# Nanobody mutations against immunity protein 45

The target was immunity protein 45 of a polymorphic toxin system from Krasilnikovia cinnamomea. Its site consisted mostly of tyrosine-rich loops, with short stretches of strand and helix.

Target sequence: MPEKDGTVKHQGKVATPRVSAAAWTELTGYRAEYLSRGTVLRCPADYPYESVVDFLLIEDLESPSGFSLLVATGYKAGITLVRLPAEALLLRDGIRAVDRAWLVANWNAWIYERGPEGVLVAENYLAIDDPGDRDHG

Starting nanobody (VHH, 119 residues): QVQLVESGGGLVQAGGSLRLSCAASGYTVSDLPNGWYRQAPGKERELVAGIDDDIDRTYYADSVKGRFTISRDNAKNTVYLQMNSLKPEDTAVYYCAAHDLVNGYRSYWGQGTQVTVSS

Co-folded model of the target and the binder:
Amino acid sequence: MPEKDGTVKHQGKVATPRVSAAAWTELTGYRAEYLSRGTVLRCPADYPYESVVDFLLIEDLESPSGFSLLVATGYKAGITLVRLPAEALLLRDGIRAVDRAWLVANWNAWIYERGPEGVLVAENYLAIDDPGDRDHG
Amino acid sequence: QVQLVESGGGLVQAGGSLRLSCAASGYTVSDLPNGWYRQAPGKERELVAGIDDDIDRTYYADSVKGRFTISRDNAKNTVYLQMNSLKPEDTAVYYCAAHDLVNGYRSYWGQGTQVTVSS
Repeated sequence: MPEKDGTVKHQGKVATPRVSAAAWTELTGYRAEYLSRGTVLRCPADYPYESVVDFLLIEDLESPSGFSLLVATGYKAGITLVRLPAEALLLRDGIRAVDRAWLVANWNAWIYERGPEGVLVAENYLAIDDPGDRDHG
Repeated sequence: QVQLVESGGGLVQAGGSLRLSCAASGYTVSDLPNGWYRQAPGKERELVAGIDDDIDRTYYADSVKGRFTISRDNAKNTVYLQMNSLKPEDTAVYYCAAHDLVNGYRSYWGQGTQVTVSS
């Protein structure tokens, strides 16, 4: 049976959406005190992940901190990896976010066996890489 | 408590076959990705075969593709590695693993079973 493929509006060569590498900072070397919802953590990985896995920081009212990490890439995308404990929460002067120092110190116990060295941080995914946008340097 | 117990290893001639079994308790084998790994003396442990937790997607090391088959039997809560056309290079301790991706990443390992392939 042929597939149902009549819904494709355009089959141009526009590249698959991607996150810009220029936005990445090393988790362990970055001195910002917190990570906000929408932050992406890119981690070297092994089976059952691919060779790299992204974790997305999400708000989660069922989490003791109000935050969780979601697997954002690969075949395992969509799994809620971990609900972060209350100790991970930073509350200060109108900021509600994840304490980066806590995350680094507790990475292997709470998040993943690889890291925290080699983990990269981006503030968000960029929605679409516009092939015509070259004026930003 | 998650436990994994391998069996079925032994001595076999080159070209022969063995089936390894991994009896699991403390979790349901269809709920976690499972893997078979091997470690030869003086070498790093390597993934041999993996089977995904939901749709039975499988992964194989290039060195074993076409010869080894990973599977599971949900009724027996057991993961298998069927090893055909064995070569002396397949000689290693084989480990069963389960990888929990919920409540933080965590891997569980069996004790290992020796496979020796003689020429």

Numbering runs sequentially along each chain and follows no antibody scheme. The site included target Tyr47 to Tyr49, Tyr75, Lys76, Ile79 to Val82, and Asn108 to Glu113. All structures and binding effects were computed, not measured. Each round mutated the binder, starting from the best design so far.

## Round 1

The mutations were asparagine 34 to tyrosine, glycine 50 to isoleucine and tyrosine 59 to phenylalanine. All three original residues met target Tyr47: Asn34 by a backbone hydrogen bond, Gly50 glancingly and Tyr59 by packing.

The variant was predicted to bind far less strongly than the starting design and was dropped. It could not be placed reliably on the target, so no contacts explained the loss, though added bulk may have crowded target Tyr47.

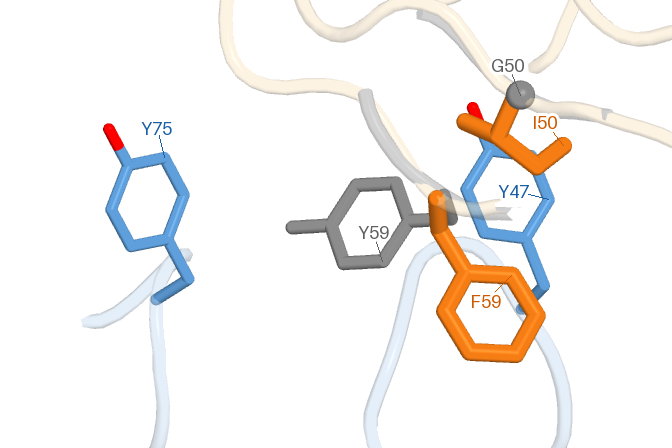
Tyrosine 59 to phenylalanine and glycine 50 to isoleucine, overlaid on the earlier pose near target Tyr47 and Tyr75, with old side chains gray, new ones orange and target residues blue. These views use one predicted model apiece and draw its polar contacts as dashes; only those that persist from model to model count as bonds in the text.

## Round 2

The mutation was tyrosine 59 to proline, in CDR2, where the tyrosine had rested against target Tyr47.

The proline form was modelled to grip the target more tightly and was carried forward. Pro59 still met target Tyr47, binder Pro33 now joined it, and binder Arg57 gained a hydrogen bond to the backbone of target Pro48. The compact, rigid ring probably let the target loop settle closer.

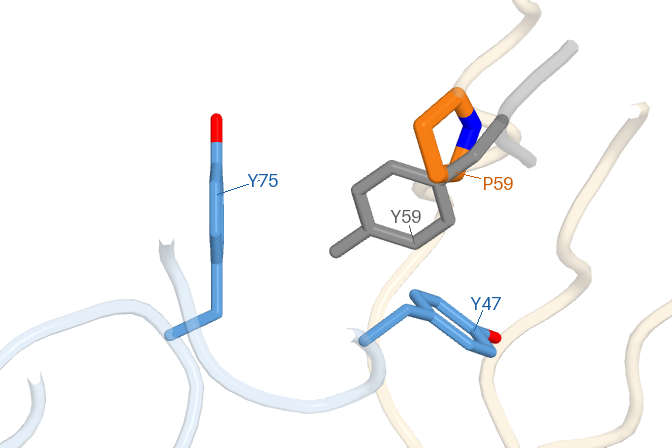
Tyrosine 59 to proline, beside target Tyr47 and Tyr75.

## Round 3

This round combined glycine 35 to alanine, tyrosine 105 to phenylalanine and serine 107 to tyrosine. Gly35 had grazed target Tyr47, and Ser107 target Glu113. Tyr105 had covered target Pro48, Tyr49, Tyr112 and Glu113, pairing backbones with Ile111.

Predicted affinity came out far behind the best design so far, and the variant was dropped. Ala35 pressed on target Tyr47, which lost its bond to binder Asn34, while Tyr107 took over the target Glu113 contact from position 105. Crowding at position 35 was one possible cause.

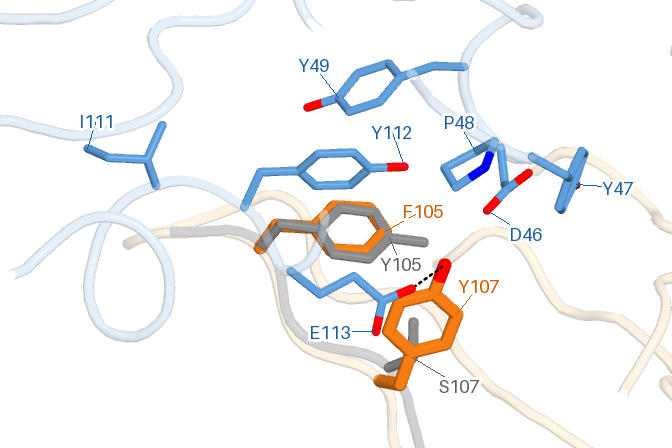
Tyrosine 105 to phenylalanine and serine 107 to tyrosine, near target Pro48, Tyr49, Tyr112 and Glu113.

## Round 4

The mutations were proline 33 to serine, isoleucine 51 to threonine and asparagine 103 to isoleucine. Pro33 had lain against target Tyr47 and Pro48, and the backbones of Ile51 and Asn103 had bonded to target Tyr47 and Leu81 respectively.

Together they made the predicted interaction weaker and were not kept. Both backbone bonds survived and Ser33 hydrogen-bonded to target Lys76, but binder Asp53 lost its salt bridge to that lysine, possibly a poor exchange.

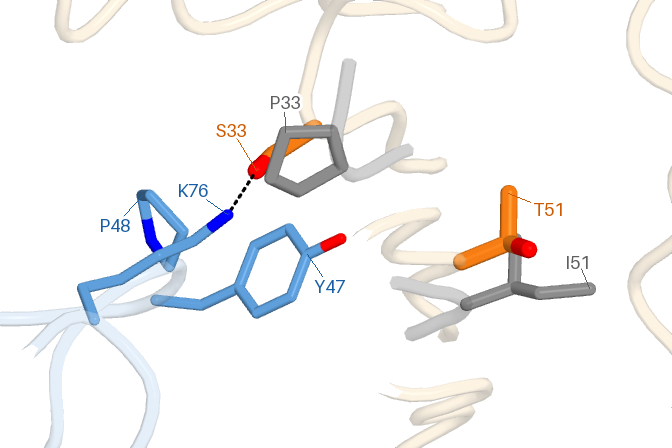
Proline 33 to serine and isoleucine 51 to threonine, with target Tyr47, Pro48 and Lys76.

## Round 5

The mutation was glycine 35 to isoleucine, in CDR1, where glycine had only brushed target Tyr47.

The variant was computed to bind far less strongly and was discarded. Ile35 packed against target Tyr47, but binder Pro33 and Asn34 lost their contacts with it, and binder Asp53 lost its salt bridge. The branched side chain apparently took space that the target ring needed.

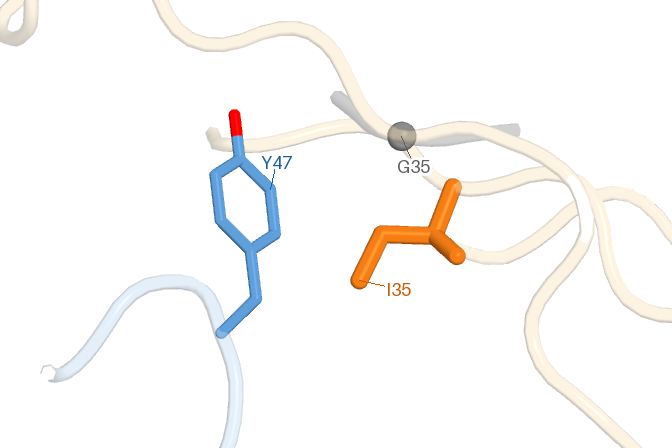
Glycine 35 to isoleucine, beside target Tyr47.

## Round 6

This round combined glycine 50 to isoleucine, isoleucine 55 to leucine and asparagine 103 to leucine. The original residues had, in order, skimmed target Tyr47, leaned on target Tyr75 and paired backbones with target Leu81.

This form was predicted to grip far less tightly and was dropped. No dependable arrangement emerged. Sharing Ile50 with round 1 suggested crowding of target Tyr47, though neither round isolated that mutation.

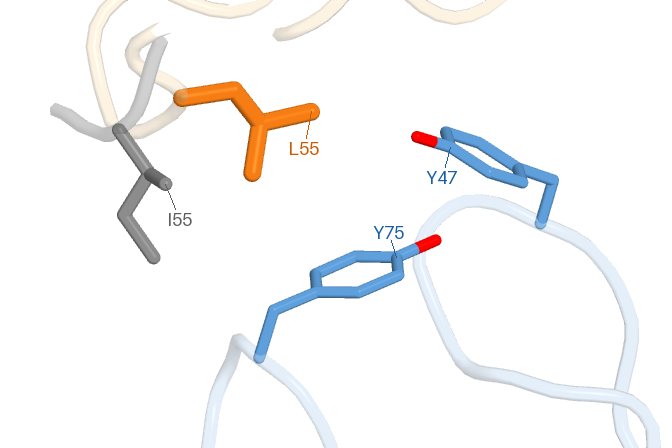
Isoleucine 55 to leucine, with target Tyr47 and Tyr75.

## Round 7

The mutation was asparagine 103 to aspartate, in CDR3, where the backbone had hydrogen-bonded to that of target Leu81.

Predicted affinity came out about even, so Asn103 stayed. Aspartate made the same bond, which uses no side-chain atoms and was presumably indifferent to the added charge.

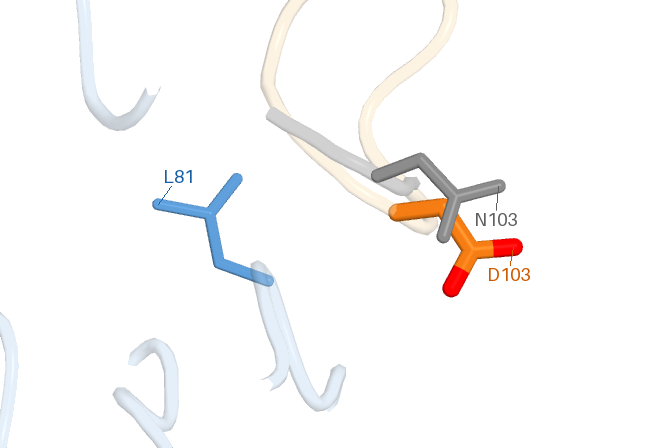
Asparagine 103 to aspartate, beside target Leu81.

## Round 8

The mutation was glycine 104 to asparagine. Gly104 had also paired with the backbone of target Leu81.

The modelled interaction became neither clearly stronger nor weaker, and Gly104 stayed. Asn104 kept the bond and reached target Trp110. Binder Tyr105 gained target Leu81 but lost its Ile111 bond and Glu113 contact, while binder Arg57 approached the similarly charged target Lys76. Gains and losses may have cancelled.

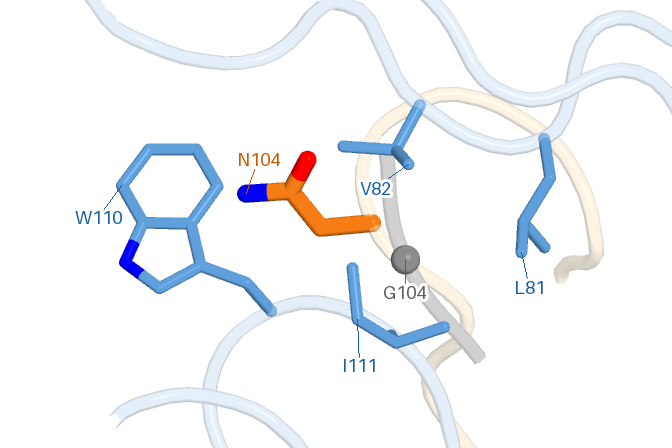
Glycine 104 to asparagine, near target Leu81 and Trp110.

## Round 9

The mutations were asparagine 34 to lysine, isoleucine 51 to leucine and glycine 104 to alanine. The old residues had all bonded through their backbones, the first two to target Tyr47 and the third to target Leu81.

The variant was predicted to bind about as strongly as the best design so far and was not adopted. Those bonds persisted, which probably explained the tolerance. Ala104 added contact with target Trp110, perhaps offsetting contacts lost by binder Pro33, Asp53 and Tyr105.

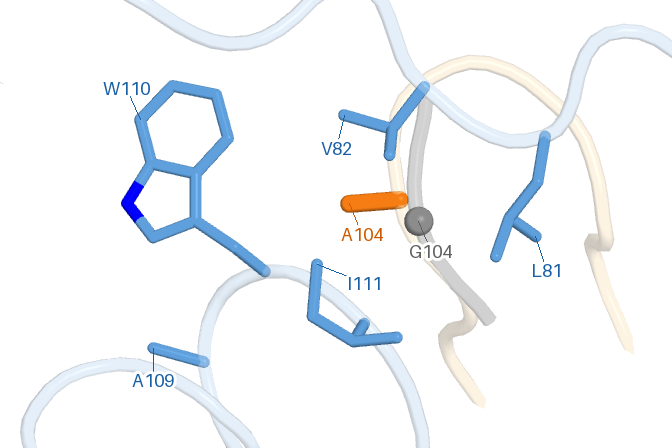
Glycine 104 to alanine, near target Leu81 and Trp110.

## Round 10

The mutation was tyrosine 105 to serine. The CDR3 tyrosine had spanned target Pro48, Tyr49, Tyr112 and Glu113, with a backbone bond to Ile111.

The serine form was predicted to grip more tightly and was carried forward. Ser105 retained the backbone bond and packing with target Tyr49 and Tyr112, and added a hydrogen bond to Tyr49. A small polar group seemed to fit among these aromatic residues better than another ring.

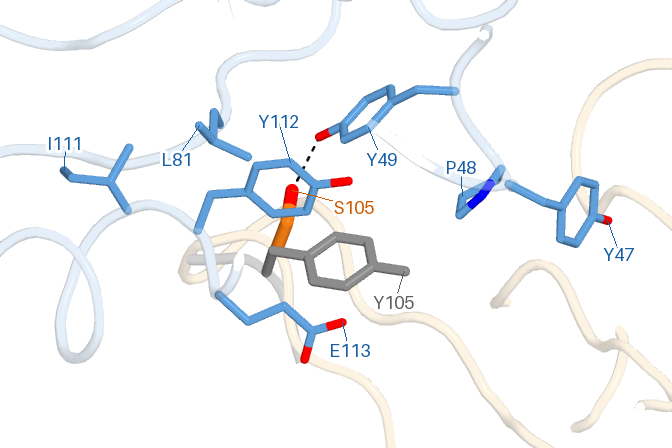
Tyrosine 105 to serine, among target Tyr49, Ile111, Tyr112 and Glu113.

## Round 11

This round combined histidine 99 to leucine, leucine 101 to glycine and serine 105 to phenylalanine. His99 had touched target Tyr47 and Pro48, and Leu101 target Pro48, Tyr49, Lys76 and Ile79. Ser105 had bonded to target Tyr49 and Ile111.

Computed affinity came out far behind, and the variant was dropped. Leu99 preserved the packing, but Gly101 merely skirted target Leu81 and Val82. Phe105 left target Tyr49 and shifted its backbone bond to target Trp110, while binder Asn103 lost its backbone pairing. Removing one hydrophobic anchor and adding bulk nearby probably displaced CDR3.

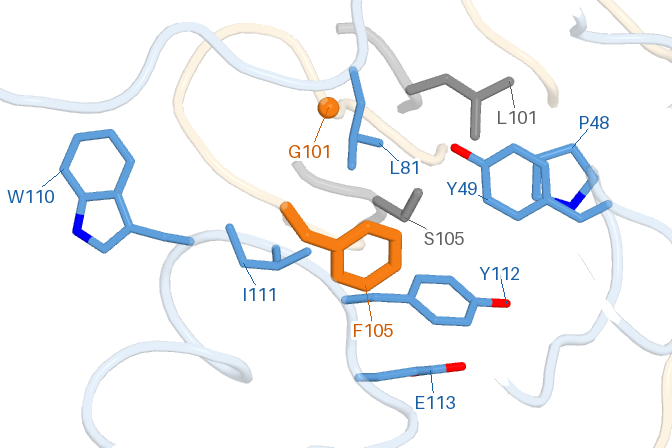
Serine 105 to phenylalanine and leucine 101 to glycine, near target Tyr49, Leu81, Trp110 and Tyr112.

## Round 12

The mutations were asparagine 34 to histidine, aspartate 100 to arginine and asparagine 103 to glycine. Asn34 and Asn103 had made backbone bonds to target Tyr47 and Leu81 respectively, while Asp100 had no lasting target contact.

The set made the predicted interaction stronger and was carried forward. Both bonds remained, and Arg100 likewise found no steady partner. Binder Ser105 and Ser107, however, gained hydrogen bonds to target Glu113. This suggested an indirect adjustment of CDR3, attributable to no single mutation.

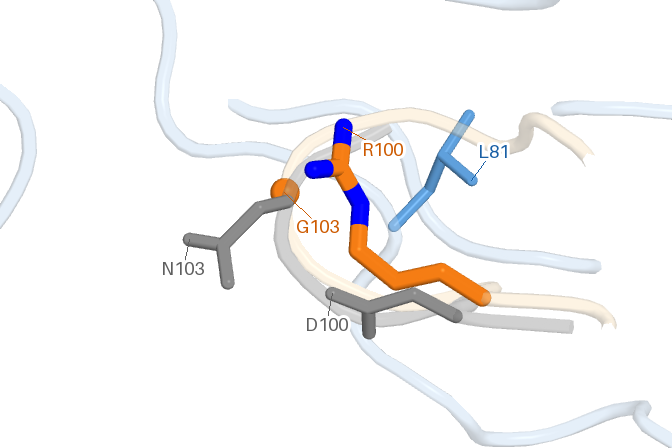
Asparagine 103 to glycine and aspartate 100 to arginine, with target Leu81.

## Round 13

The mutation was glycine 103 to leucine, at the backbone pairing with target Leu81.

The variant was expected to bind about as strongly, so Gly103 stayed. The pairing held, and binder Leu101 picked up target Ile79. As in round 7, the side chain here appeared to matter little.

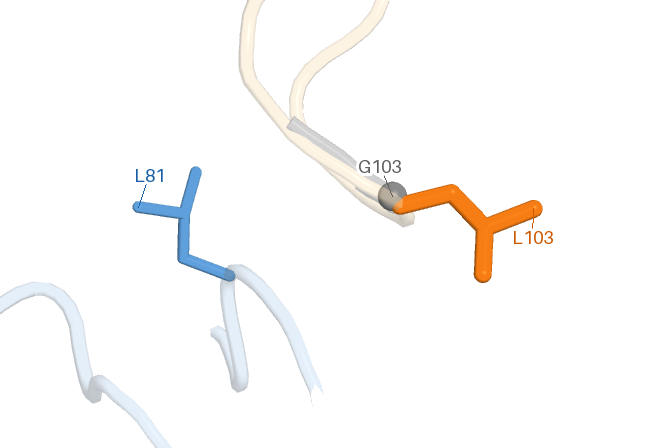
Glycine 103 to leucine, beside target Leu81.

## Round 14

The mutation was proline 59 to histidine. Pro59 had sat against target Tyr47.

The histidine form was modelled to grip less tightly and was dropped. His59 made no stable target contact, and binder Asp52, Asp54 and Arg57 lost polar links to target Tyr47, Lys76 and Pro48 respectively. Proline probably supported the fit of CDR2 better than either histidine or tyrosine.

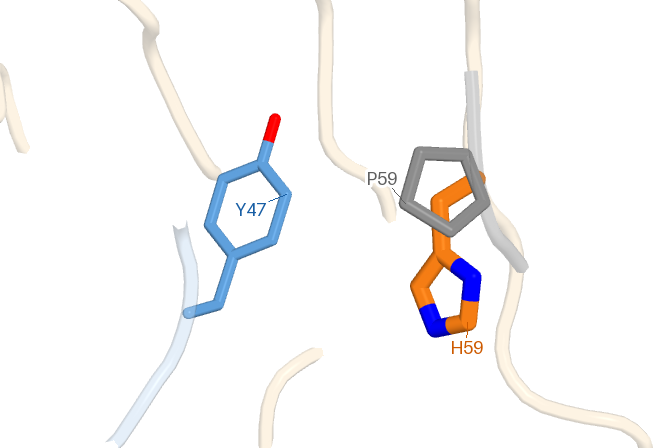
Proline 59 to histidine, beside target Tyr47.

## Round 15

This round combined isoleucine 51 to threonine, leucine 101 to arginine and serine 105 to leucine. The Ile51 backbone had bonded to target Tyr47, and Leu101 had nestled among target Pro48, Tyr49 and Lys76. Ser105 had bonded to target Tyr49, Ile111 and Glu113.

The mutations made the predicted interaction far weaker and were discarded. Thr51 kept its bond, but Arg101 brought positive charge beside target Lys76, and Leu105 lost the bonds to target Tyr49 and Glu113. CDR2 also lost polar contacts. Repulsion and missing hydrogen bonds may both have contributed.

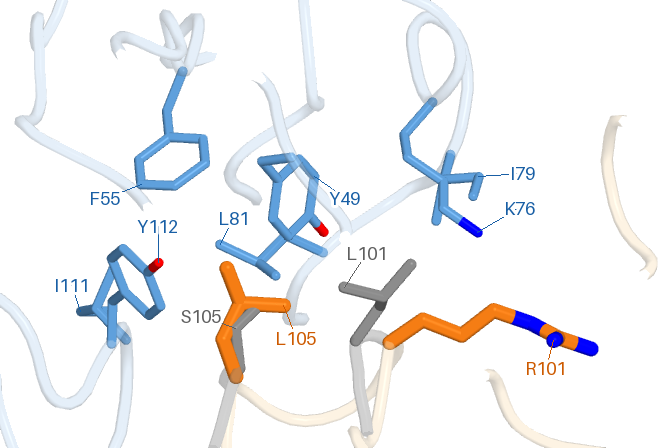
Serine 105 to leucine and leucine 101 to arginine, near target Tyr49, Lys76, Ile79 and Tyr112.

## Round 16

The mutations were glycine 35 to serine, glycine 50 to glutamate and leucine 101 to threonine. Both glycines had lightly touched target Tyr47, and Leu101 had contacted target Pro48, Tyr49 and Lys76.

The variant was predicted to bind far less strongly and was dropped. Its placement was too uncertain to assign contacts, though crowding of target Tyr47 and reduced packing at position 101 were plausible causes.

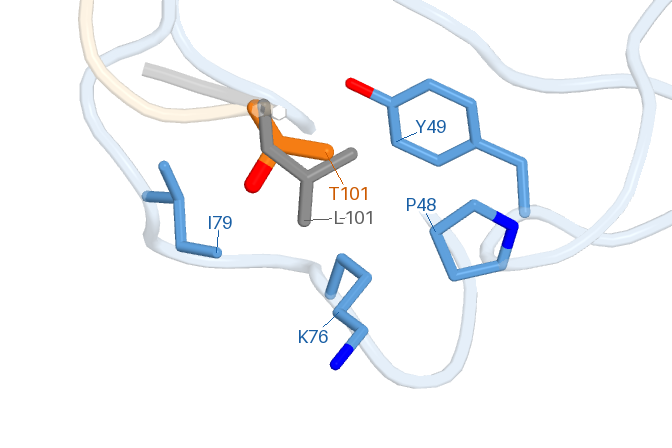
Leucine 101 to threonine, overlaid on the earlier pose with target Pro48, Tyr49, Lys76 and Ile79.

## Final design and what the predictions favored

The best design came from round 12 and was predicted to bind far more strongly than the start. It carried asparagine 34 to histidine, tyrosine 59 to proline, aspartate 100 to arginine, asparagine 103 to glycine and tyrosine 105 to serine.

Final sequence: QVQLVESGGGLVQAGGSLRLSCAASGYTVSDLPHGWYRQAPGKERELVAGIDDDIDRTPYADSVKGRFTISRDNAKNTVYLQMNSLKPEDTAVYYCAAHRLVGGSRSYWGQGTQVTVSS

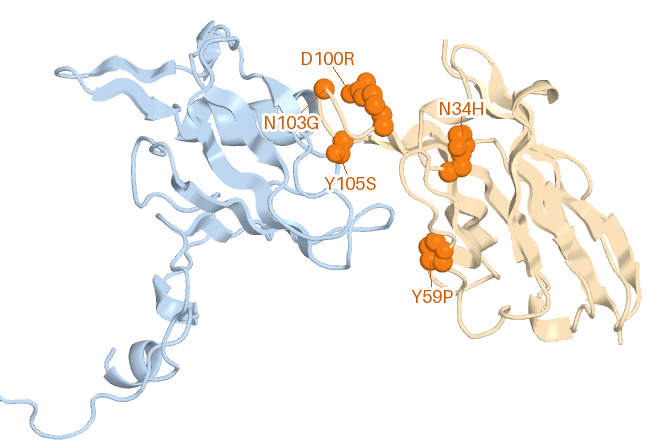
The final complex, with the target pale blue, the binder pale orange and side chains differing from the start as orange spheres.

The predictions favored leaving room for target Tyr47, with glycine at binder positions 35 and 50 and proline at 59. In the best design, binder Asp52 to Asp54 formed salt bridges with target Lys76, and hydrophobic binder Leu101 lay against target Pro48 and Tyr49. Small, polar serine was preferred at 105, and together with binder Ser107 it hydrogen-bonded to target Glu113. Binder positions 34, 51, 103 and 104 worked through their backbones and accepted some side-chain variety.

The predictions disfavored added bulk at 35 and, relative to proline and serine, aromatic rings at 59 and 105. Every variant with a side chain at 50, or with glycine, threonine or arginine at 101, also fared far worse, although those mutations were tested only in combinations.